Nanobody variants against an amino acid ABC transporter ATP-binding protein

The target, an amino acid ABC transporter ATP-binding protein from Bacillota: MNDNSSLIVVDDVKKYYNDGEIKALDGVSTDIRKGEVVVIIGPSGSGKSTLLRTLNLLEHPTDGKIIFDGVNLMDKNVNINLHRQKMGMVFQHFNLFPHMTVLKNMTIAPMKLLKKSKEEAEKKAMELLNVVNLADRAEAYPAQLSGGQKQRVAIARSLCMDPEVMLFDEPTSALDPEMVGEVLAVMKDLANQGMTMAVVTHEMAFAREVASRVIFMADGKIVEEGTPSEIFDNPKNERLKQFLSKVI

The starting nanobody binder, numbered sequentially rather than by an antibody scheme: QWQLVESGGGLVQAGGSLRLSCTASGFTSNDYSIGWYRQTAGNEREWVAFINGLGITTYADSVEGRFTISRDNAKNTVYLQMNSLKPEDTAVYYCAADAFDFRRRRDQLYWGQGTPVTVSS

Folding the sequences together gives this model.
């Protein structure tokens, strides 16, 4: 297998609510290749976060297939939890356990799921806290952190599991503007290190800088996709042109 | 509106089992962390078990091996299976979700009303 093989294949995926009255995804097909940074853009209600969340079956598709590393995750015989362990997820909110320190938040999953010793898990956690410039906050609780610090912890926590892909669902949307840059810097460093990433974001400068491919969604469908220059500099679809005129 | 409704509490003999349910409404996705706390009279609420948006579970030392938290995303429901119950497990059990409050633009812990559990000796 070459290094460009698809890690995730999305095959005609639909997600309906209210007996089909709401079609959050209405026939979406794409893939994410190893080492690729895919950024998903579109207006509110376009389905971009729903698509991202179907990749690890946090949102269960109504129809279609999600194939991760050759395994159909829709198969009832698949242990989804084993495959989710290989996928990091960073939400718009921080999803930290409020009763645990930063260090405990980072070590609980490696210890319970990867069977790491406390010493091994803490060593990795401290290395990753250094990477995100939070080694001095290891004994803090989430309530003592800024939103930007909480999100950098959430990223570092996901990295403690050595994921094959990182999924980011609007990771800066809840942050005050002065904190956005510190989170984006961590994400840029991951992209430059060759991490496979799928990112839902409104940060178009980030997409231009690090994306391998940009997907524009509207009305639960992929409308246009291509390189950042194809999408941002040479848009073809009128919905995309209108979207870009409002954000640029 | 965010709303958590607990059920399944009651009276049970020591050594018995109960299954608590927490049904969440007003959430648009399953990316929140949700779990259980318990409280005895005159004491602070004690963490029992939590499951995050990725299905990773954590337990207090006092219940590990006896209690199991699980999540049914299709029903927006979290369960706490409590086995080998002891009199010291007697408490009011609260469901809690750590979810984003779009009005306040921050994460917030939301609480249910509680369901009492009594374990008789």

All structures and outcomes here are computed predictions, untested by experiment.

What is the binding consequence of the G53A variant?

Prediction: A large improvement. In the binder's CDR2, Gly53 only grazes target Leu58, Phe91 and Asn95, whereas alanine rests against Phe91. Its methyl group probably fills a small gap, outweighing a lost backbone hydrogen bond from binder Ser33 to target Asn95. This becomes the running best.

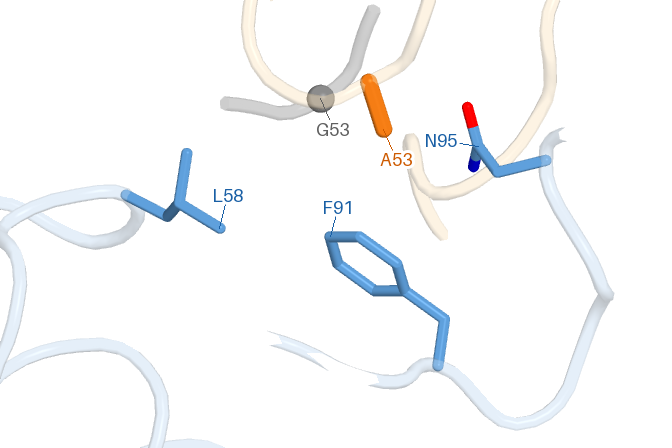
G53A near target Leu58, Phe91 and Asn95, with the old residue gray, the new one orange and target residues blue. Only one of the repeated predictions is pictured each time, with dashes for its possible hydrogen bonds; the description keeps to bonds found in a majority of the models.

What does F50T do to the interaction with the target?

Prediction: It loosens the interaction greatly. Phe50 in CDR2 lies against target Phe97, Pro98 and His99, and with threonine the binder cannot be placed reliably. A small polar side chain presumably cannot replace the ring's broad surface.

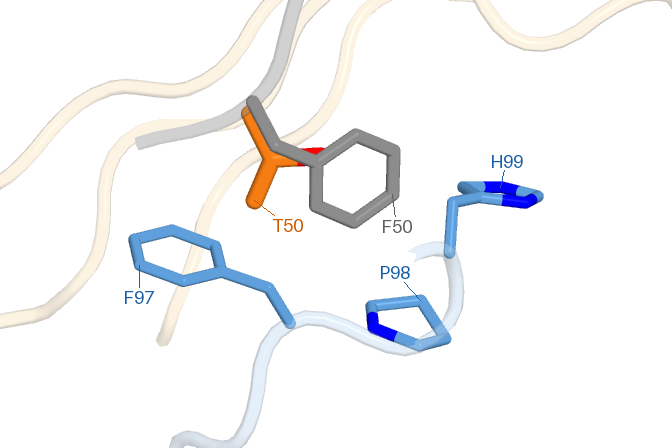
F50T beside target Phe97, Pro98 and His99.

What is the expected binding outcome of N52F+T58L?

Prediction: Probably much diminished binding. In CDR2, Asn52 touches target Phe97, while Thr58 meets target Phe97, Met100 and Ile108 and hydrogen-bonds to His99. The variant has no dependable bound structure. Crowding is plausible, but neither mutation can be blamed separately.

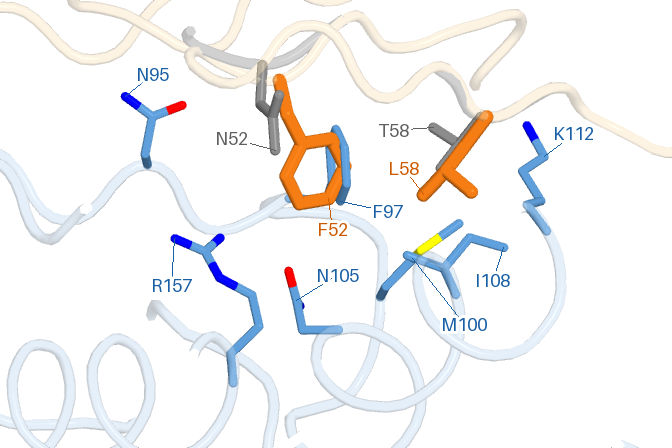
N52F+T58L laid onto the earlier design's pose, near target Asn95, Phe97, Met100 and Ile108.

What is the consequence of S29D+T58P for binding?

Prediction: Improvement. Binder Pro58 keeps threonine's contacts with target Phe97, Met100 and Ile108 but drops the hydrogen bond to His99. Position 29 in CDR1 merely brushes target Arg53, before and after. The contacts do not explain the gain, though proline may stiffen CDR2. Both mutations enter the running best.

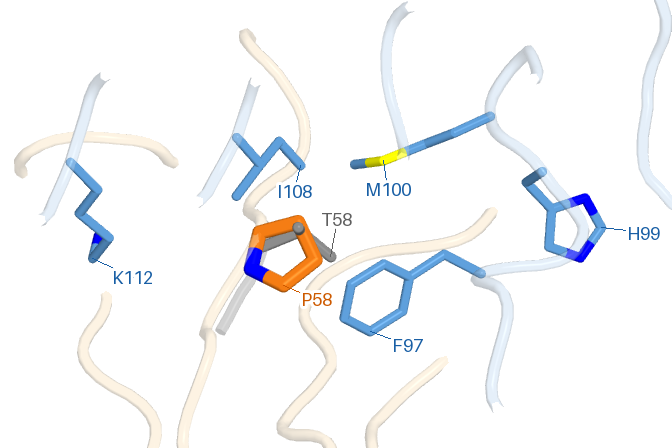
T58P among target Phe97, His99, Met100 and Ile108.

How does S33I+P58L affect the interaction?

Prediction: Nothing notable changes, so neither mutation is kept. In CDR1, Ile33 trades serine's hydrogen bond to target Asn95 for packing against Asn95, Leu96 and Phe97. Binder Leu58 keeps target Phe97 and Met100 but touches His99 instead of Ile108, which also loses contact with binder Ile56. Gains and losses may cancel.

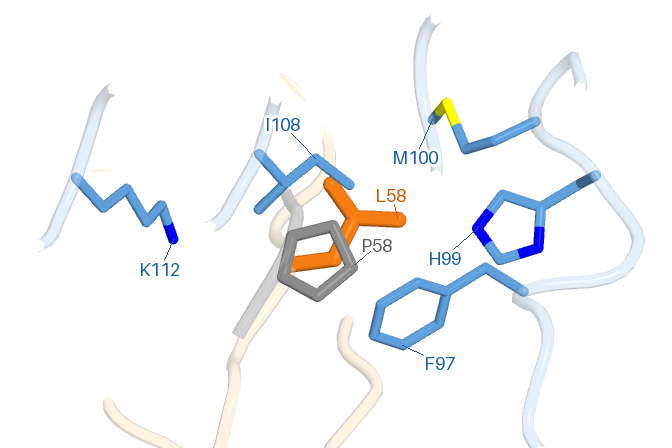
P58L among target Phe97, His99, Met100 and Ile108.

What binding outcome is expected of N52L+L54I?

Prediction: Probably far weaker binding. Binder position 52 still touches target Phe97, and position 54 still touches target Met89 and Phe91. Elsewhere, binder Ile56 leaves target Phe97 and Ile108, and binder Trp47 exchanges target His99 for Ile108. New contacts with target Lys112 and Pro98 do not compensate. The altered shapes may shift the binder's seating, with each mutation's share unknown.

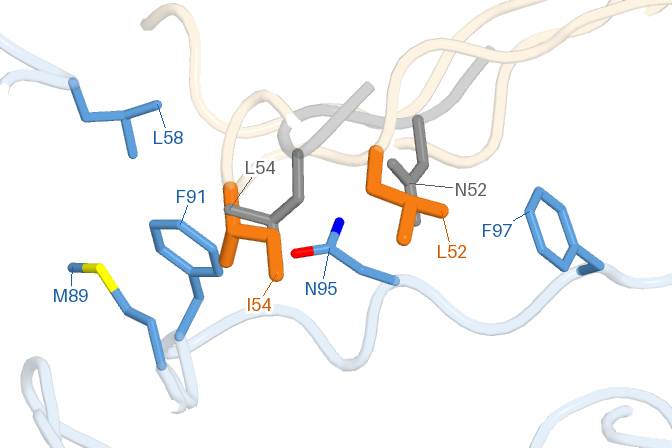
N52L+L54I near target Met89, Phe91 and Phe97.

What is the binding consequence of D98Y?

Prediction: Essentially none. Asp98 in CDR3 scarcely reaches target Leu96 and Pro98. Tyrosine packs against both, but binder Arg105 loses its hydrogen bond to the backbone of target Leu175. The running best keeps aspartate.

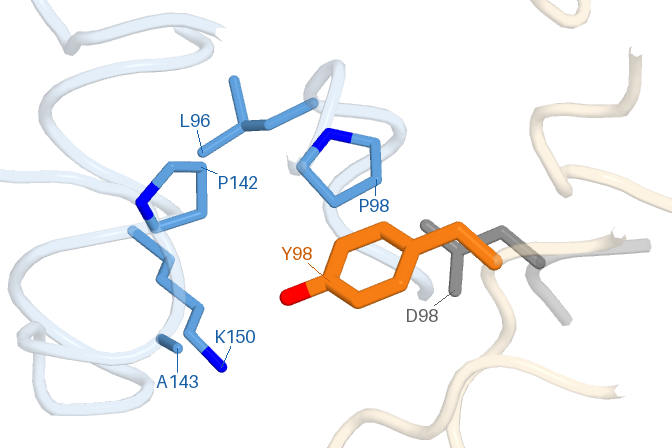
D98Y beside target Leu96 and Pro98.

What does R105K do to the interaction?

Prediction: Nothing notable; the interaction holds. Arg105 in CDR3 forms a salt bridge with target Asp176 and hydrogen-bonds to the backbone of Ala174 and Leu175. Lysine retains only the salt bridge, suggesting that those backbone bonds are dispensable. Arginine stays.

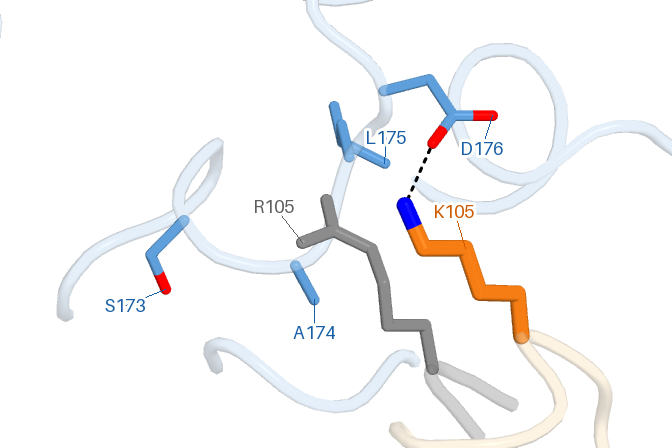
R105K near target Ala174, Leu175 and Asp176.

What is the expected outcome of A53R?

Prediction: Probably sharply diminished binding. Alanine's packing against target Phe91 is lost, and the new arginine, although hydrogen-bonded to the backbone of target Leu58, lies close to the target's own Arg53. Charge repulsion and excess bulk are likely causes.

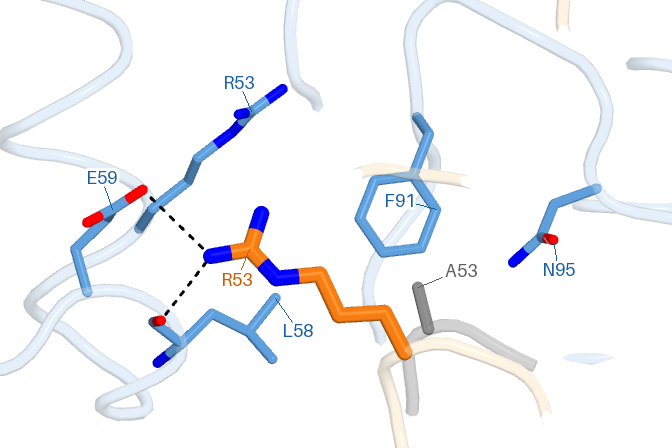
A53R near target Arg53, Leu58 and Phe91.

What consequence does R105S have for binding?

Prediction: Decline. Serine hydrogen-bonds to target Asp176 but gives up arginine's salt bridge and backbone bonds. Binder Phe100 also leaves target His93, while binder Asn52 gains target Asn95. Since lysine is tolerated, positive charge seems to be what matters here.

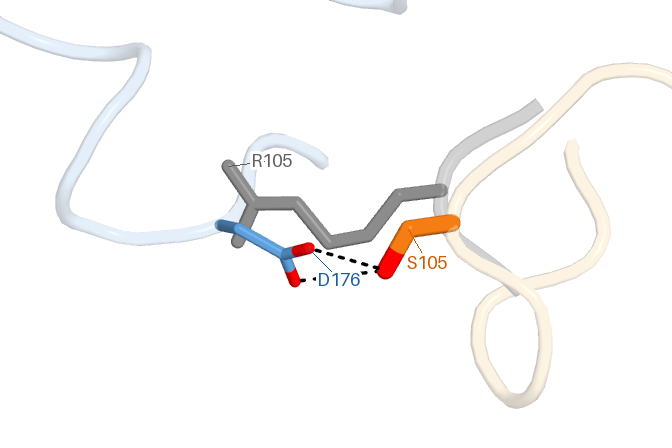
R105S beside target Asp176, with the old binder laid onto the new pose.

What does S33I alone do to the interaction?

Prediction: It tightens the interaction. Binder Ser33 offers a hydrogen bond to target Asn95, whereas isoleucine lies across Asn95, Leu96 and Phe97, probably burying more nonpolar surface. The mutation joins the running best. Because S33I+P58L is neutral on the same background, binder Leu58 appears to offset this benefit.

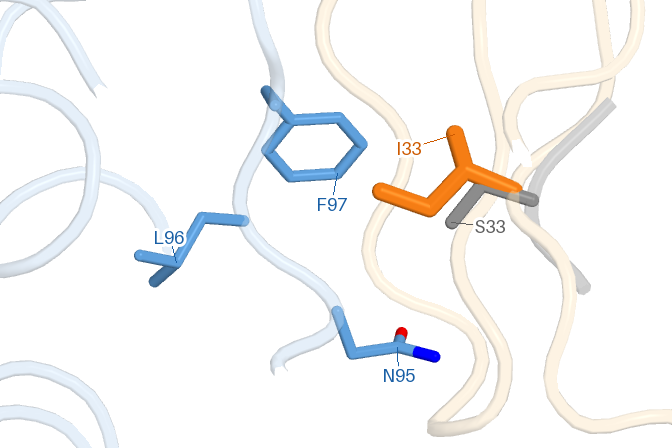
S33I beside target Asn95, Leu96 and Phe97.

What binding outcome is expected of D29S?

Prediction: Probably unchanged binding. In the running best, Asp29 now hydrogen-bonds to target His93, while serine makes no lasting contact. Binder Phe100 also loses target Phe94, and binder Arg105 its bond to target Ala174. Aspartate stays, but this neutral reversal suggests that T58P supplies most of the gain in S29D+T58P.

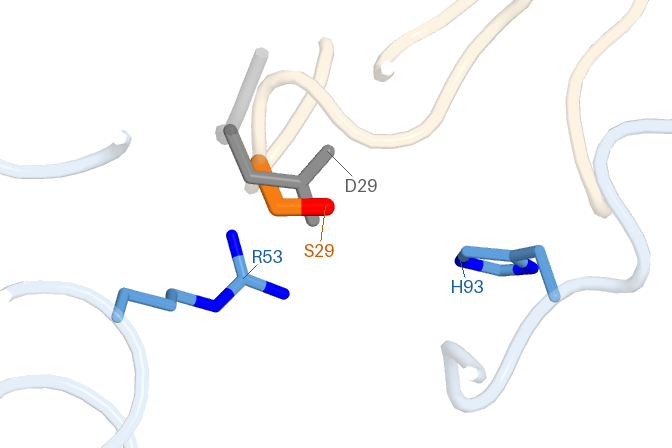
D29S near target Arg53 and His93.

What is the binding consequence of the I51F+P58I variant?

Prediction: Decline. Binder Ile51 hardly reaches target Phe97, and phenylalanine finds no consistent partner. Binder Ile58 meets target Phe97, Met100 and Ile108, just as proline does. The contacts leave the loss unexplained; either mutation could alter the shape of CDR2.

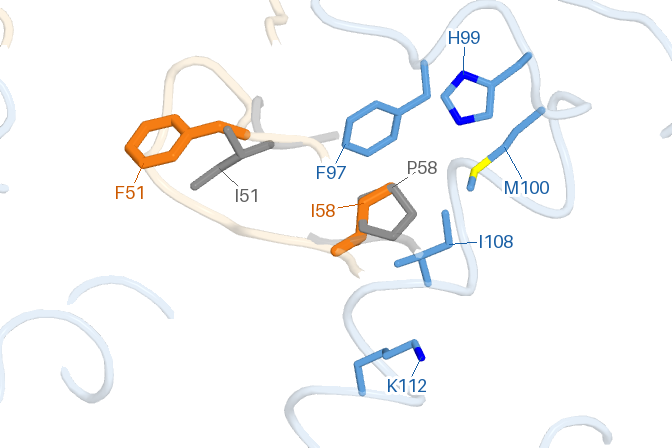
I51F+P58I near target Phe97, Met100 and Ile108.

How does F100P affect the interaction?

Prediction: The interaction holds at about the same strength. Phe100 in CDR3 touches target His93, Phe94 and Ala174. Proline keeps only His93, and binder Arg105 loses its bond to the target's Ala174 backbone. The ring apparently adds little, though it remains in the running best.

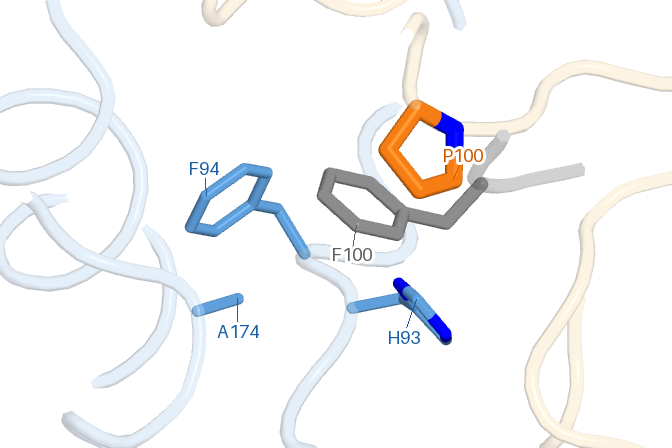
F100P beside target His93, Phe94 and Ala174.

What is the expected binding outcome of D98V?

Prediction: Probably little change. Binder Asp98 now rests against target Pro98, and valine does likewise. A backbone hydrogen bond from binder Ala53 to target Asn95 and a salt bridge from binder Asp107 to target Lys150 disappear without evident net cost. Valine is not carried forward.

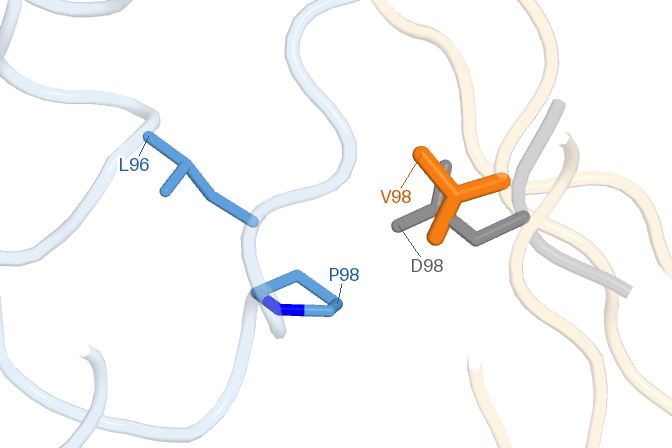
D98V beside target Leu96 and Pro98.

What consequence does F100Y have for binding?

Prediction: None to speak of. Tyrosine keeps phenylalanine's contacts with target His93 and Ala174, loses Phe94 and adds a hydrogen bond to the Ala174 backbone. The trade looks even, and the running best stands.

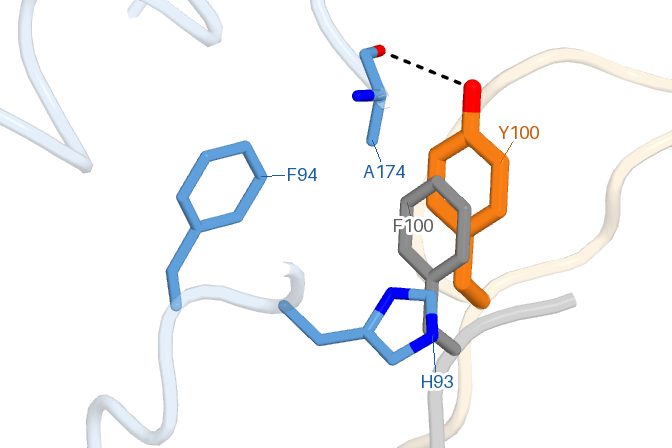
F100Y beside target His93, Phe94 and Ala174.

What does I33F do to the interaction?

Prediction: It loosens the interaction severely. Phenylalanine still touches target Asn95, but meets Pro98 in place of Leu96 and Phe97. Hydrogen bonds from binder Ala53 and Arg105 vanish, while binder Tyr37 and Asp107 gain contacts with target His99 and His93, respectively. The ring is probably too large for the space isoleucine fills.

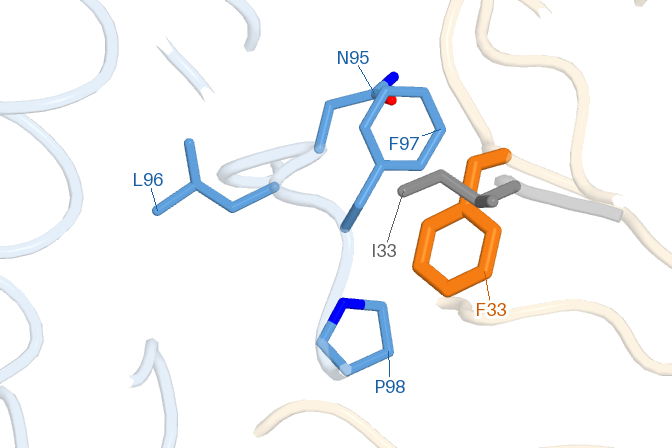
I33F near target Asn95, Leu96, Phe97 and Pro98.

The overall best design carries S29D+S33I+G53A+T58P and is predicted to bind far better than the start, with a confidently modelled interface: QWQLVESGGGLVQAGGSLRLSCTASGFTDNDYIIGWYRQTAGNEREWVAFINALGITPYADSVEGRFTISRDNAKNTVYLQMNSLKPEDTAVYYCAADAFDFRRRRDQLYWGQGTPVTVSS

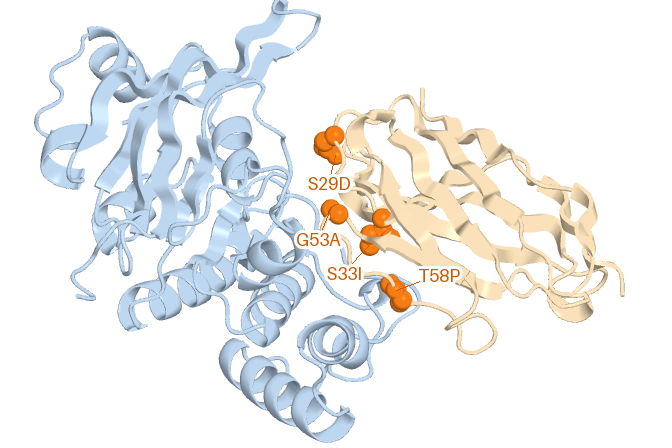
The final complex, with the target pale blue, the binder pale orange and side chains that differ from the start as orange spheres.

What does this target want from a binder?

The predictions favor close, largely nonpolar packing around target Phe91 and Phe97. At binder position 53, alanine suits target Phe91 far better than glycine or arginine. At position 33, isoleucine spans target Asn95 to Phe97 and outperforms serine and phenylalanine. Position 50 favors its aromatic ring against target Phe97 and His99, and position 58 appears to prefer proline against target Phe97, Met100 and Ile108. Position 105 favors a positive charge, arginine or lysine, facing target Asp176. Binder positions 29, 98 and 100 tolerate the substitutions tried.

The predictions argue against a long positive side chain beside target Arg53, a bulky ring at binder position 33, and small polar residues at 50 or 105. Binder Ile51, Asn52 and Leu54 are safest retained, although that evidence comes only from paired mutations.